# Side-chain replacements in a minibinder against ATPase inhibitor subunit zeta

Target, ATPase inhibitor subunit zeta from Inquilinus: MTSLDSRERAIEAAFQHDQETAFRIRTRRDRLLGFWAAELIGFAGAVADAYAADLVAEGVEQRQGSAIARKVRHDLAAHGVSLSAHRLGRKIDALERLARQQVMDESGALAKE

Starting design, an 80-residue minibinder: SRAAIRVRIALAERNLEIYREEERRGRGTDPQAIQLIIFALGAILRASSLLVRENAGDDSPEMRRLKSLMEELLAIIERQ

Computed backbone of the complex, before any changes:
């Protein structure tokens, strides 16, 4: 009884940690994408920060990855930057891999301390 | 969700605060400063849309904040 309850709590804690890690990776990816797109558009400083924050909020609100791609492509086109959906998708995939590496490195660095 | 609405409200508040600082420094007509107004408007409208979908009452804290933010934004636009 008590050991089964402890095992269930451990499984639930591990699941929550995995969900938090996935959320951190997606959030980091969308922030990186926002800064990359802002640079192409010509946003700088506080405006670039605002664009990236808006994109992160959109990503949290919309669970479909295609929504983020459509928004970024639309924003780029509205500012004279043309990029195919396929090329943008490859960029997003690359930024997700980078975001994963950064999040995992941060977790590993804390564990080594 | 109410968390998503509050995030959009916070974004609008931050963008308007940054705009007012630019305005105090004499850069209120700079295209990049105007972009902050555009972002703030978008956040207000998105939060309003979400609030309607959640069928929130007219006197919710979020609704009161949105009305106040819109009044601030309109005052900024009028003095442009």
């Amino acid at each position: 009884m008590t050991s089964l309850d402890s095992r269930e709590r451990a499984i639930e804690a591990a699941f929550q940690h995995d969900q938090e890690t996935a959320f951190r990776i997606r959030t980091r990816r969308d922030r990186l994408l926002g800064f990359w797109a802002a640079e192409l558009i010509g946003f700088a400083g506080a405006v670039a920060d605002a664009y990236a924050a808006d994109l992160v909020a959109e990503g949290v609100e919309q669970r479909q990855g295609s929504a983020i791609a459509r928004k970024v492509r639309h924003d780029l086109a509205a500012h004279g930057v043309s990029l195919s959906a396929h090329r943008l998708g490859r960029k997003i995939d690359a930024l997700e891999r980078l975001a994963r590496q950064q999040v995992m490195d941060e977790s590993g660095a804390l564990a080594k301390e | 969700s109410r968390a998503a609405i509050r995030v959009r409200i916070a974004l609008a508040e931050r963008n308007l605060e940054i705009y007012r600082e630019e305005e105090r420094r004499g850069r209120g007509t700079d295209p990049q400063a105007i972009q902050l107004i555009i972002f703030a408007l978008g956040a207000i409208l998105r939060a309003s849309s979400l609030l309607v979908r959640e069928n929130a009452g007219d006197d919710s804290p979020e609704m009161r904040r949105l009305k106040s933010l819109m009044e601030e934004l309109l005052a900024i636009i009028e003095r442009q």

The site is a largely helical stretch of the target. One end is mostly nonpolar, with Phe43, Ala46, Val47, Ala50, Tyr51 and Ala53, and the other carries the acidic Asp54, Glu58 and Glu61. The binder has three helices and meets this surface with the first two.

All structures and binding changes here are computed predictions, not measurements. Each trial makes several replacements in the running best, initially the starting design, and is compared with it.

## Trial 1: A4E, Q32E, Q35R, A56P

On helix 2, the binder's Gln32 hydrogen-bonds to the backbone of target Gly42 and Ala44 and touches Val47, while Gln35 lies against target Phe43 and Val47. Binder Ala4 and Ala56 have no steady contact.

Computed binding goes down sharply, and no reliable complex emerges. Placing two charges beside a nonpolar patch may be costly.

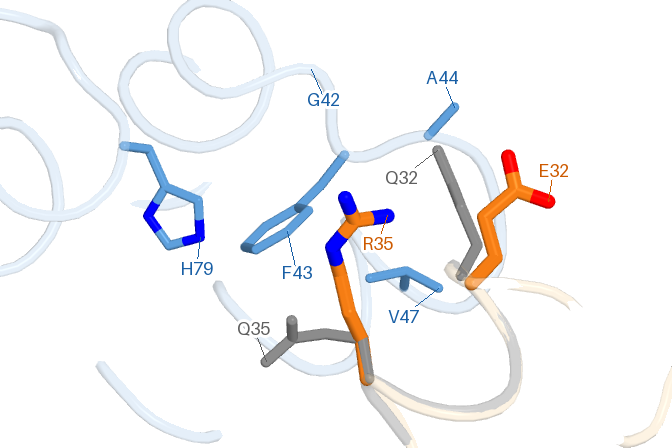
Q35R and Q32E overlaid on the earlier pose near target Gly42, Phe43, Ala44 and Val47, with old side chains gray, new ones orange and target residues blue. Throughout, dashed lines are the polar contacts of just the one model drawn; some don't hold up in repeat predictions, and the text doesn't count them.

## Trial 2: R8K, N15D, Q32F, Q35V

Both glutamines become hydrophobic. On helix 1, binder Arg8 forms salt bridges with target Asp54, Glu58 and Glu61, and Asn15 grazes target Ala50.

Predicted affinity decreases greatly, with the binder's placement uncertain. Lysine keeps the charge but lacks arginine's broad guanidinium group, so it may bridge the acids less well.

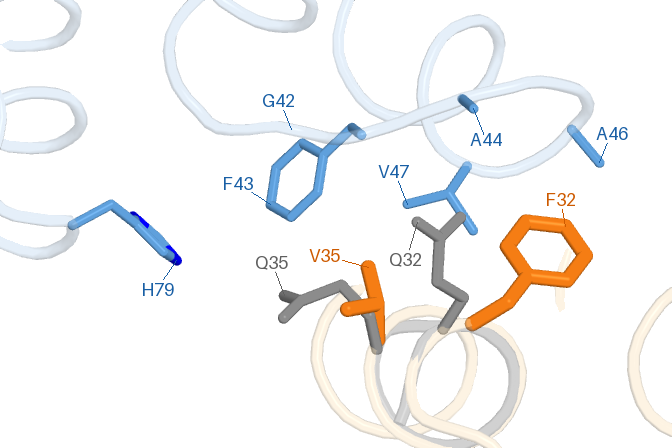
Q32F and Q35V overlaid on the earlier pose near target Phe43 and Val47.

## Trial 3: R14N, F39V, R46A

Binder Phe39 rests against target Phe43, Ala50 and Tyr51, and binder Arg46 pairs with target Glu61. Arg14 has no steady partner.

The variant's computed binding goes down steeply, leaving no dependable pose. Alanine cannot form the salt bridge, and valine may be too short to reach the nonpolar patch.

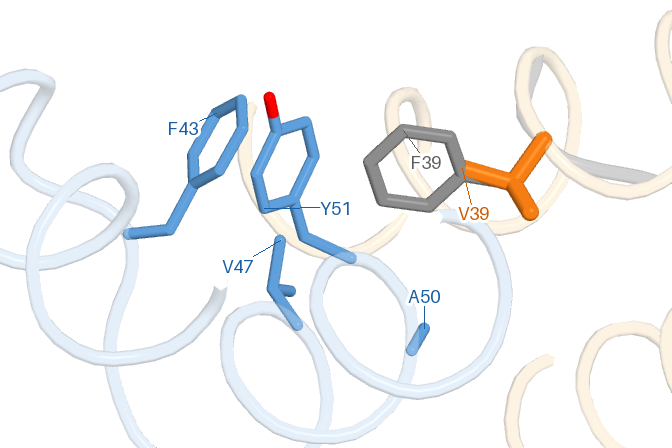
F39V overlaid on the earlier pose near target Phe43, Ala50 and Tyr51.

## Trial 4: N15T, I18V, Q32R, L36F

Binder Asn15 and Ile18 meet target Ala50 and Ala46 respectively, while Gln32 and Leu36 both touch target Val47.

There is a large decrease in predicted affinity, and the docking becomes uncertain. Bulkier side chains may crowd Val47 while the shortened residue 18 loses reach.

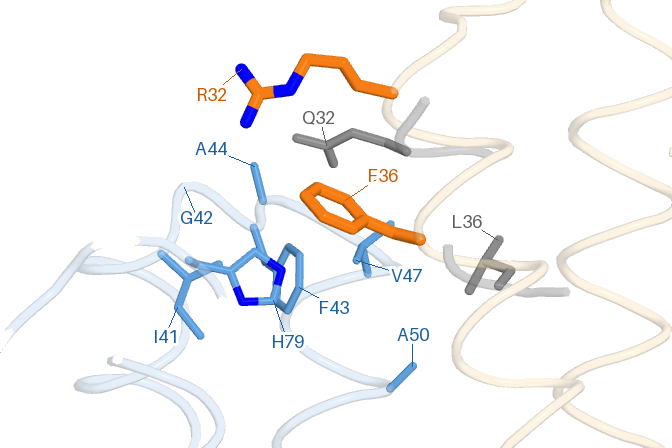
Q32R and L36F overlaid on the earlier pose near target Phe43 and Val47.

## Trial 5: R8T, Q35N, L36Y

These replacements affect binder Arg8, at the target's acidic cluster, and Gln35 and Leu36, at target Val47.

Computed binding goes far down, with no settled pose. Threonine is short and neutral, so lost salt bridges are a plausible contributor.

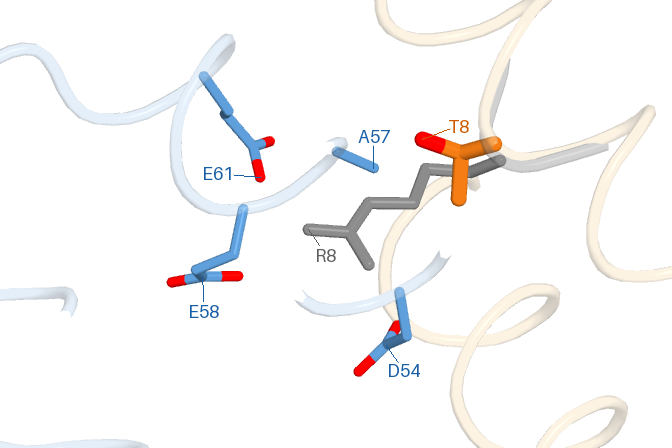
R8T overlaid on the earlier pose near target Asp54, Glu58 and Glu61.

## Trial 6: E21R, Q32D, Q35R, D58A

The binder's two glutamines beside target Val47 become charged. Binder Glu21 and Asp58 have no steady target contact.

Predicted affinity decreases markedly, and no trustworthy complex forms. As in trial 1, an acid at 32 and arginine at 35 probably suit their nonpolar surroundings poorly.

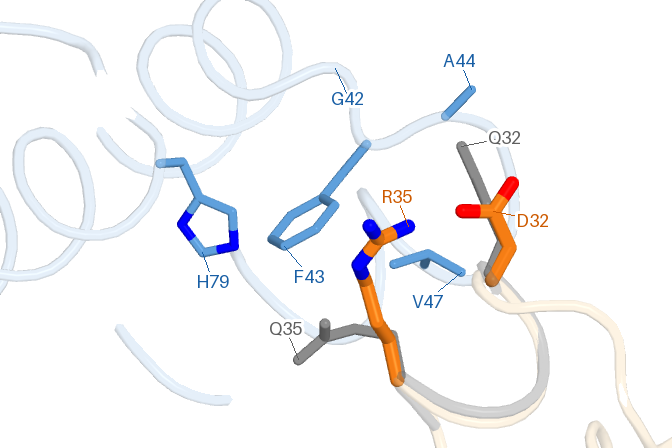
Q32D and Q35R overlaid on the earlier pose near target Phe43 and Val47.

## Trial 7: A3I, V7L, L74E

Early in helix 1, binder Ala3 has no steady contact and Val7 only brushes target Ala57. Binder Leu74, on helix 3, does not engage the target.

Computed binding goes up, and all three replacements are carried forward in a new running best. Leu7 settles against target Val60, Ile3 grazes it, and Glu74 makes no steady contact. The longer aliphatic side chains probably bury more nonpolar surface, although no replacement is tested alone.

In this design, binder Arg14 also pairs with target Asp49, and binder Ala4, Leu50 and Arg53 meet target Glu61. Gln32 keeps its Val47 contact without the backbone hydrogen bonds.

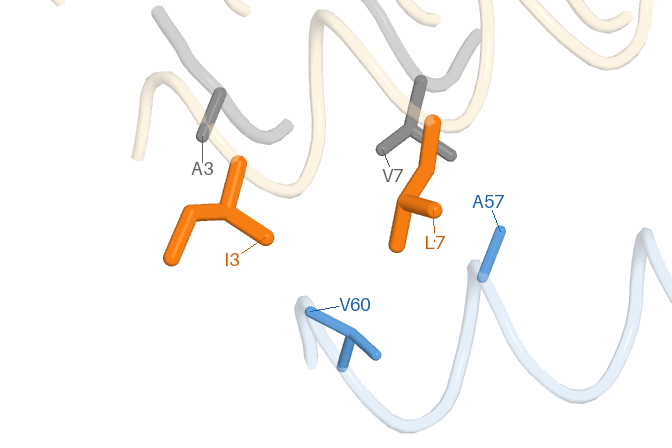
V7L and A3I near target Ala57 and Val60.

## Trial 8: E22H, Q32E, L50M, A56P

Binder Gln32 touches target Val47, and Leu50 leans on target Glu61. Binder Glu22 and Ala56 lack steady contacts.

Predicted affinity decreases by a wide margin. Yet Glu32 and Met50 keep the same partners, and binder Arg46 gains a salt bridge to target Glu58. The contacts do not explain the loss.

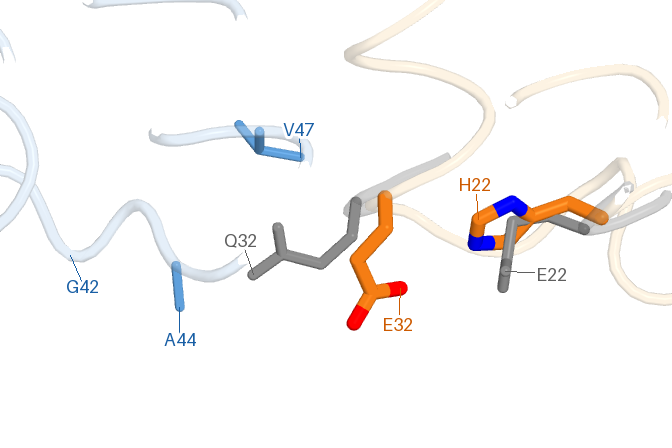
Q32E and E22H, with target Gly42, Ala44 and Val47.

## Trial 9: A4G, L7Q, R8F, Q35N

Binder Ala4 touches target Glu61, Leu7 covers Val60, and Arg8 bridges the acids while lying against Ala57. Binder Gln35 meets target Phe43 and Val47.

Computed binding goes down heavily, and the pose is unreliable. The likely problem is reversed chemistry, with polar glutamine facing a valine and nonpolar phenylalanine facing carboxylates.

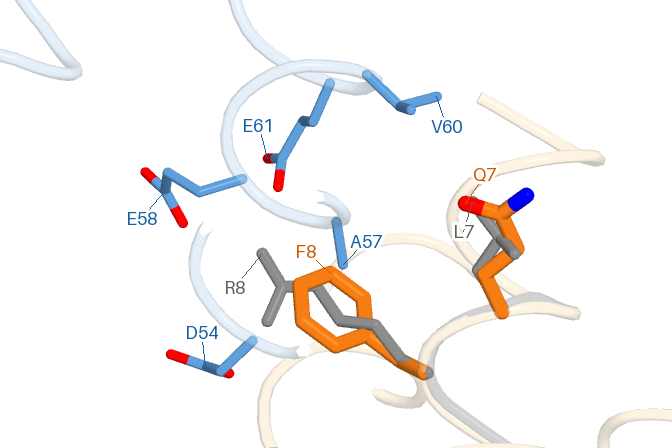
R8F and L7Q overlaid on the earlier pose near target Asp54, Glu58, Val60 and Glu61.

## Trial 10: I3A, Q32E, Q35A, I77L

Binder Ile3 brushes target Val60, Gln32 touches Val47, and Gln35 meets both Phe43 and Val47. Binder Ile77 has no steady contact.

A large decrease in predicted affinity follows, without a dependable complex. The acid at 32 recurs from earlier losses and is a suspect, but its effect is not isolated.

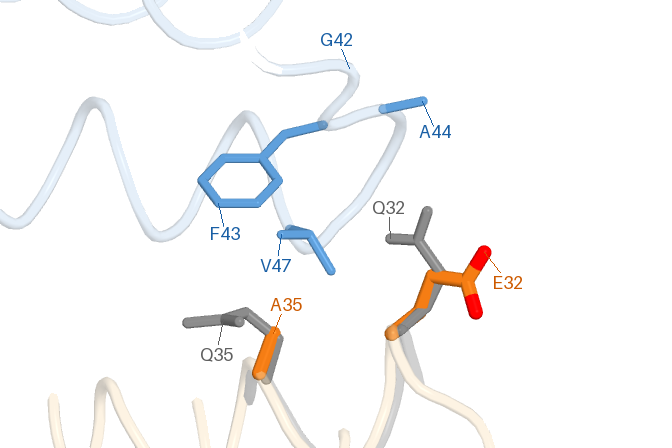
Q35A and Q32E near target Phe43 and Val47.

## Trial 11: R8H, N15Y, I18W, R46N

Binder Arg8 and Arg46 both pair with the target's acidic cluster. Asn15 and Ile18 sit by target Ala50 and Ala46.

Computed binding goes down drastically, and the placement is unresolved. Histidine and asparagine are shorter and largely uncharged, which probably leaves the acids without good partners. The new aromatic rings may also crowd the alanines.

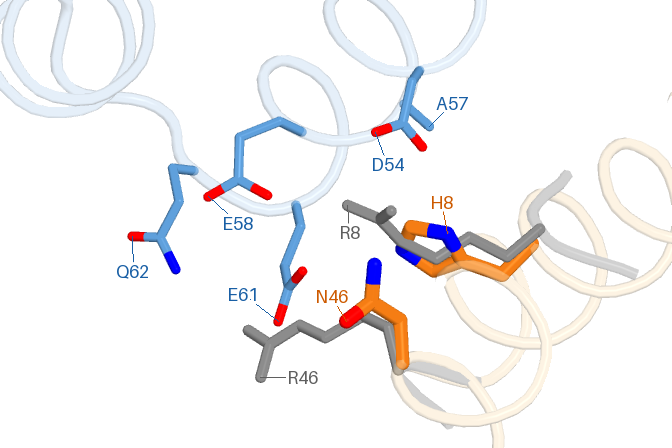
R8H and R46N near target Asp54, Glu58 and Glu61.

## Trial 12: L11Y, Q35R, F39L

Binder Leu11 rests on target Ala53. Gln35 and Phe39 share target Phe43 and Val47, with Phe39 also reaching Ala50 and Tyr51.

Predicted affinity decreases steeply, and no credible pose remains. Tyrosine may be too large over Ala53, and arginine again brings charge to the nonpolar patch.

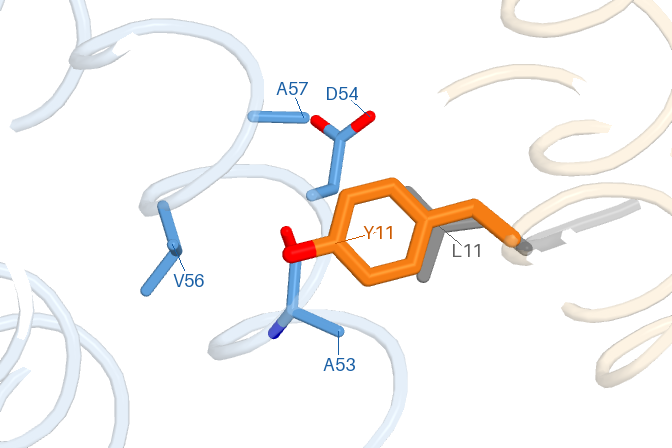
L11Y overlaid on the earlier pose near target Ala53, Asp54 and Ala57.

## Trial 13: Q32E, L36V, F39R

Binder Gln32, Leu36 and Phe39 all contact target Val47 from successive turns of helix 2.

The result is computed binding that goes far down, with uncertain docking. Two new charges and a shortened hydrophobic side chain plausibly spoil the cover over this valine.

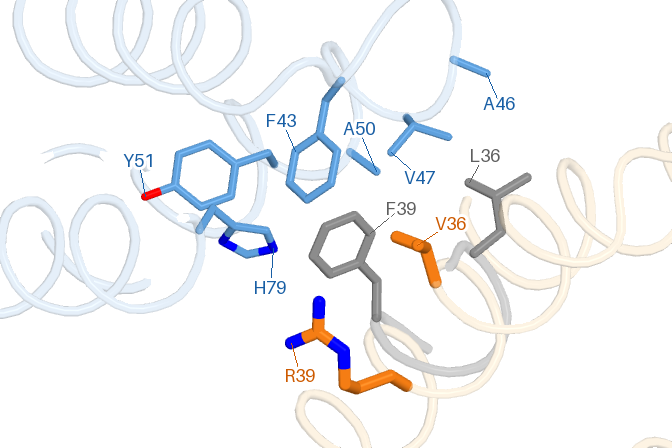
F39R and L36V overlaid on the earlier pose near target Val47, Ala50 and Tyr51.

## Trial 14: R14E, Q35Y, L36M

Binder Arg14 forms a salt bridge with target Asp49, while Gln35 and Leu36 adjoin target Val47.

Predicted affinity decreases greatly, and the complex is poorly defined. Glutamate at 14 would turn attraction to Asp49 into repulsion, and tyrosine may overfill position 35.

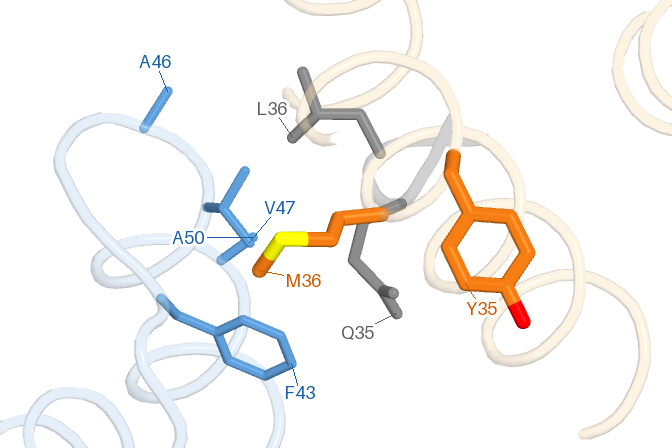
L36M and Q35Y overlaid on the earlier pose near target Phe43 and Val47.

## Trial 15: I18V, L36Y, F39Y, R53Y

Binder Ile18, Leu36 and Phe39 cover the nonpolar surface around target Ala46 and Val47. Binder Arg53 pairs with target Glu61.

Computed binding goes down a long way, with no reliable placement. A salt bridge is forfeited, and the hydroxyls at 36 and 39 may be buried without partners.

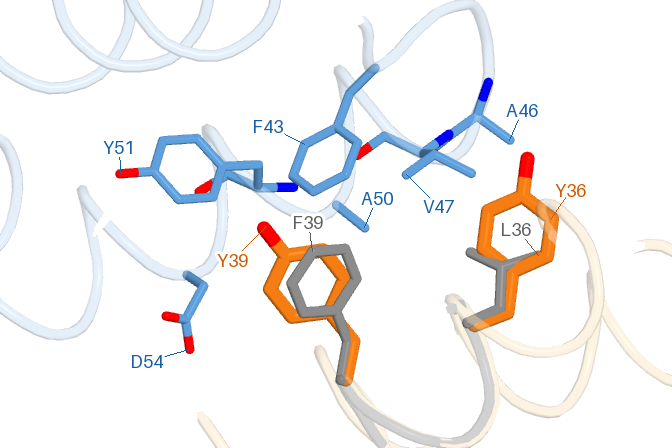
F39Y and L36Y overlaid on the earlier pose near target Val47, Ala50 and Tyr51.

## Trial 16: L7G, R14I, N15L, R46W

Binder Leu7 contacts target Val60, and Asn15 skims Ala50. Binder Arg14 and Arg46 pair with target Asp49 and Glu61 respectively.

Predicted affinity decreases sharply, and the pose is in doubt. Losing both charges probably matters, and glycine offers Val60 no side chain while tending to loosen a helix.

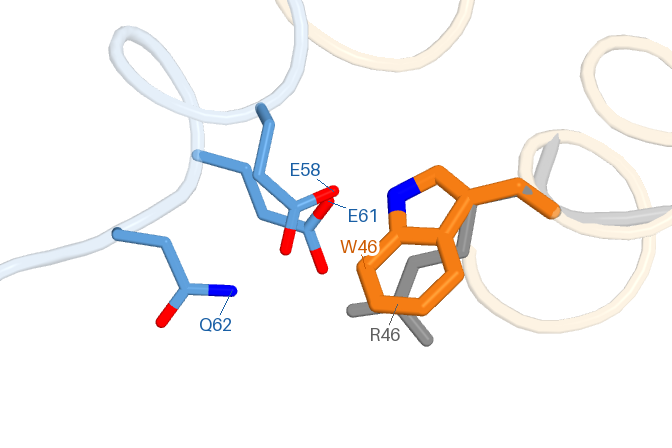
R46W overlaid on the earlier pose near target Glu58, Glu61 and Gln62.

## Trial 17: Q35A, F39L, N55G, E62R

Binder Gln35 and Phe39 lie against target Phe43 and Val47, and Phe39 extends to Ala50 and Tyr51. Binder Asn55, in a loop, and Glu62, on helix 3, have no steady contacts.

Predicted affinity increases, and the running best takes on all four replacements. Ala35 touches target Val47 and Leu39 touches Ala50, while Gly55 and Arg62 make no steady contact. Elsewhere, binder Ala4 gains target Val60 and Leu36 gains target Ala46.

Smaller side chains may let the helices seat more closely, even without the Phe43 and Tyr51 contacts. Q35A and F39L appeared separately in the losses of trials 10 and 12, so their value may depend on the accompanying replacements.

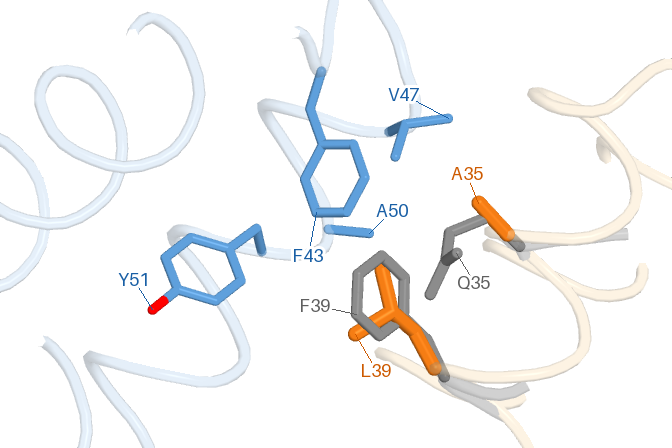
F39L and Q35A near target Phe43, Val47, Ala50 and Tyr51.

## Trial 18: E22A, S48M, R65Q

Binder Glu22, Ser48 and Arg65 lie on helices 1, 2 and 3 respectively, and none steadily touches the target.

Computed binding goes down severely, and no dependable pose is found. Direct contacts do not account for this, though a disturbance of the binder's own fold is possible.

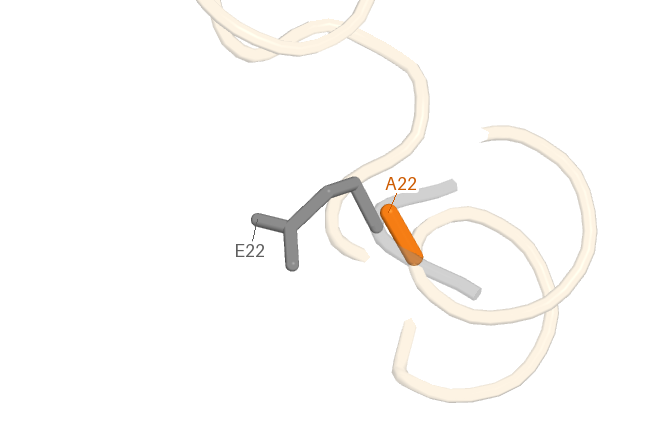
E22A, with no target residue close enough to be drawn.

## Trial 19: I38E, L45E, S48M

Binder Ile38, Leu45 and Ser48 all belong to helix 2 and have no steady target partners.

Predicted affinity decreases greatly. The new residues also lack steady contacts, but binder Ile3, Ala4 and Leu7 lose target Val60, while Gln32 regains its hydrogen bonds to the backbone of target Gly42 and Ala44. The replacements may shift the binder's helices, at a cost those bonds do not repay. S48M is shared with trial 18 but is never tested alone.

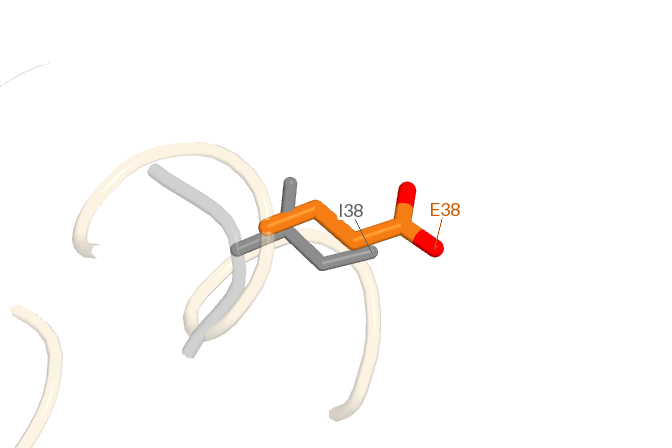
I38E, with no target residue near enough to be shown.

## The final design

The overall best comes from trial 17 and combines A3I, V7L, Q35A, F39L, N55G, E62R and L74E. Its predicted affinity is far above that of the starting design, and its interface is modelled with confidence.

Final sequence: SRIAIRLRIALAERNLEIYREEERRGRGTDPQAIALIILALGAILRASSLLVREGAGDDSPRMRRLKSLMEELEAIIERQ

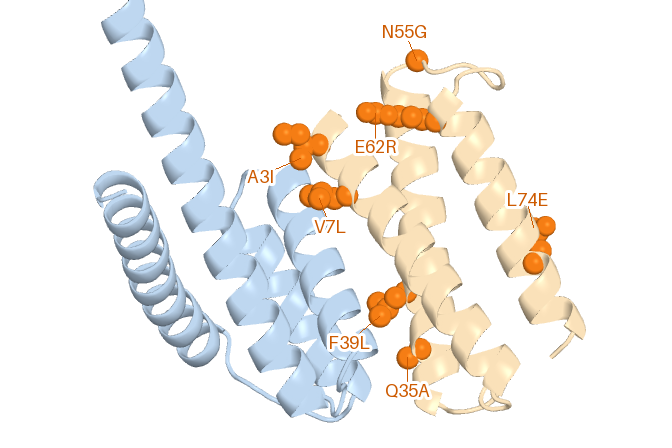
The final complex, with the target pale blue, the binder pale orange and side chains that differ from the start as orange spheres.

## What this target wants from a binder

The predictions favor aliphatic side chains over the target's small nonpolar residues. Binder Ile3, Ala4 and Leu7 gather around target Val60, Leu11 covers Ala53, and Ile18 covers Ala46. On helix 2, neutral Gln32, small Ala35 and Leu36 surround target Val47, and Leu39 meets Ala50.

They also favor long, positive side chains opposite the acids. Binder Arg8 pairs with target Asp54, Glu58 and Glu61, Arg14 with Asp49, and Arg46 with Glu61, which binder Leu50 also touches.

Because replacements come in groups, the cautions are inferences. The predictions argue against removing those arginines, placing charges at binder positions 32, 35 or 39, and adding aromatic bulk at 11, 18 or 36. They also favor preserving supporting residues such as Ile38, Leu45 and Ser48, since changes outside the contact surface can accompany large losses in computed binding.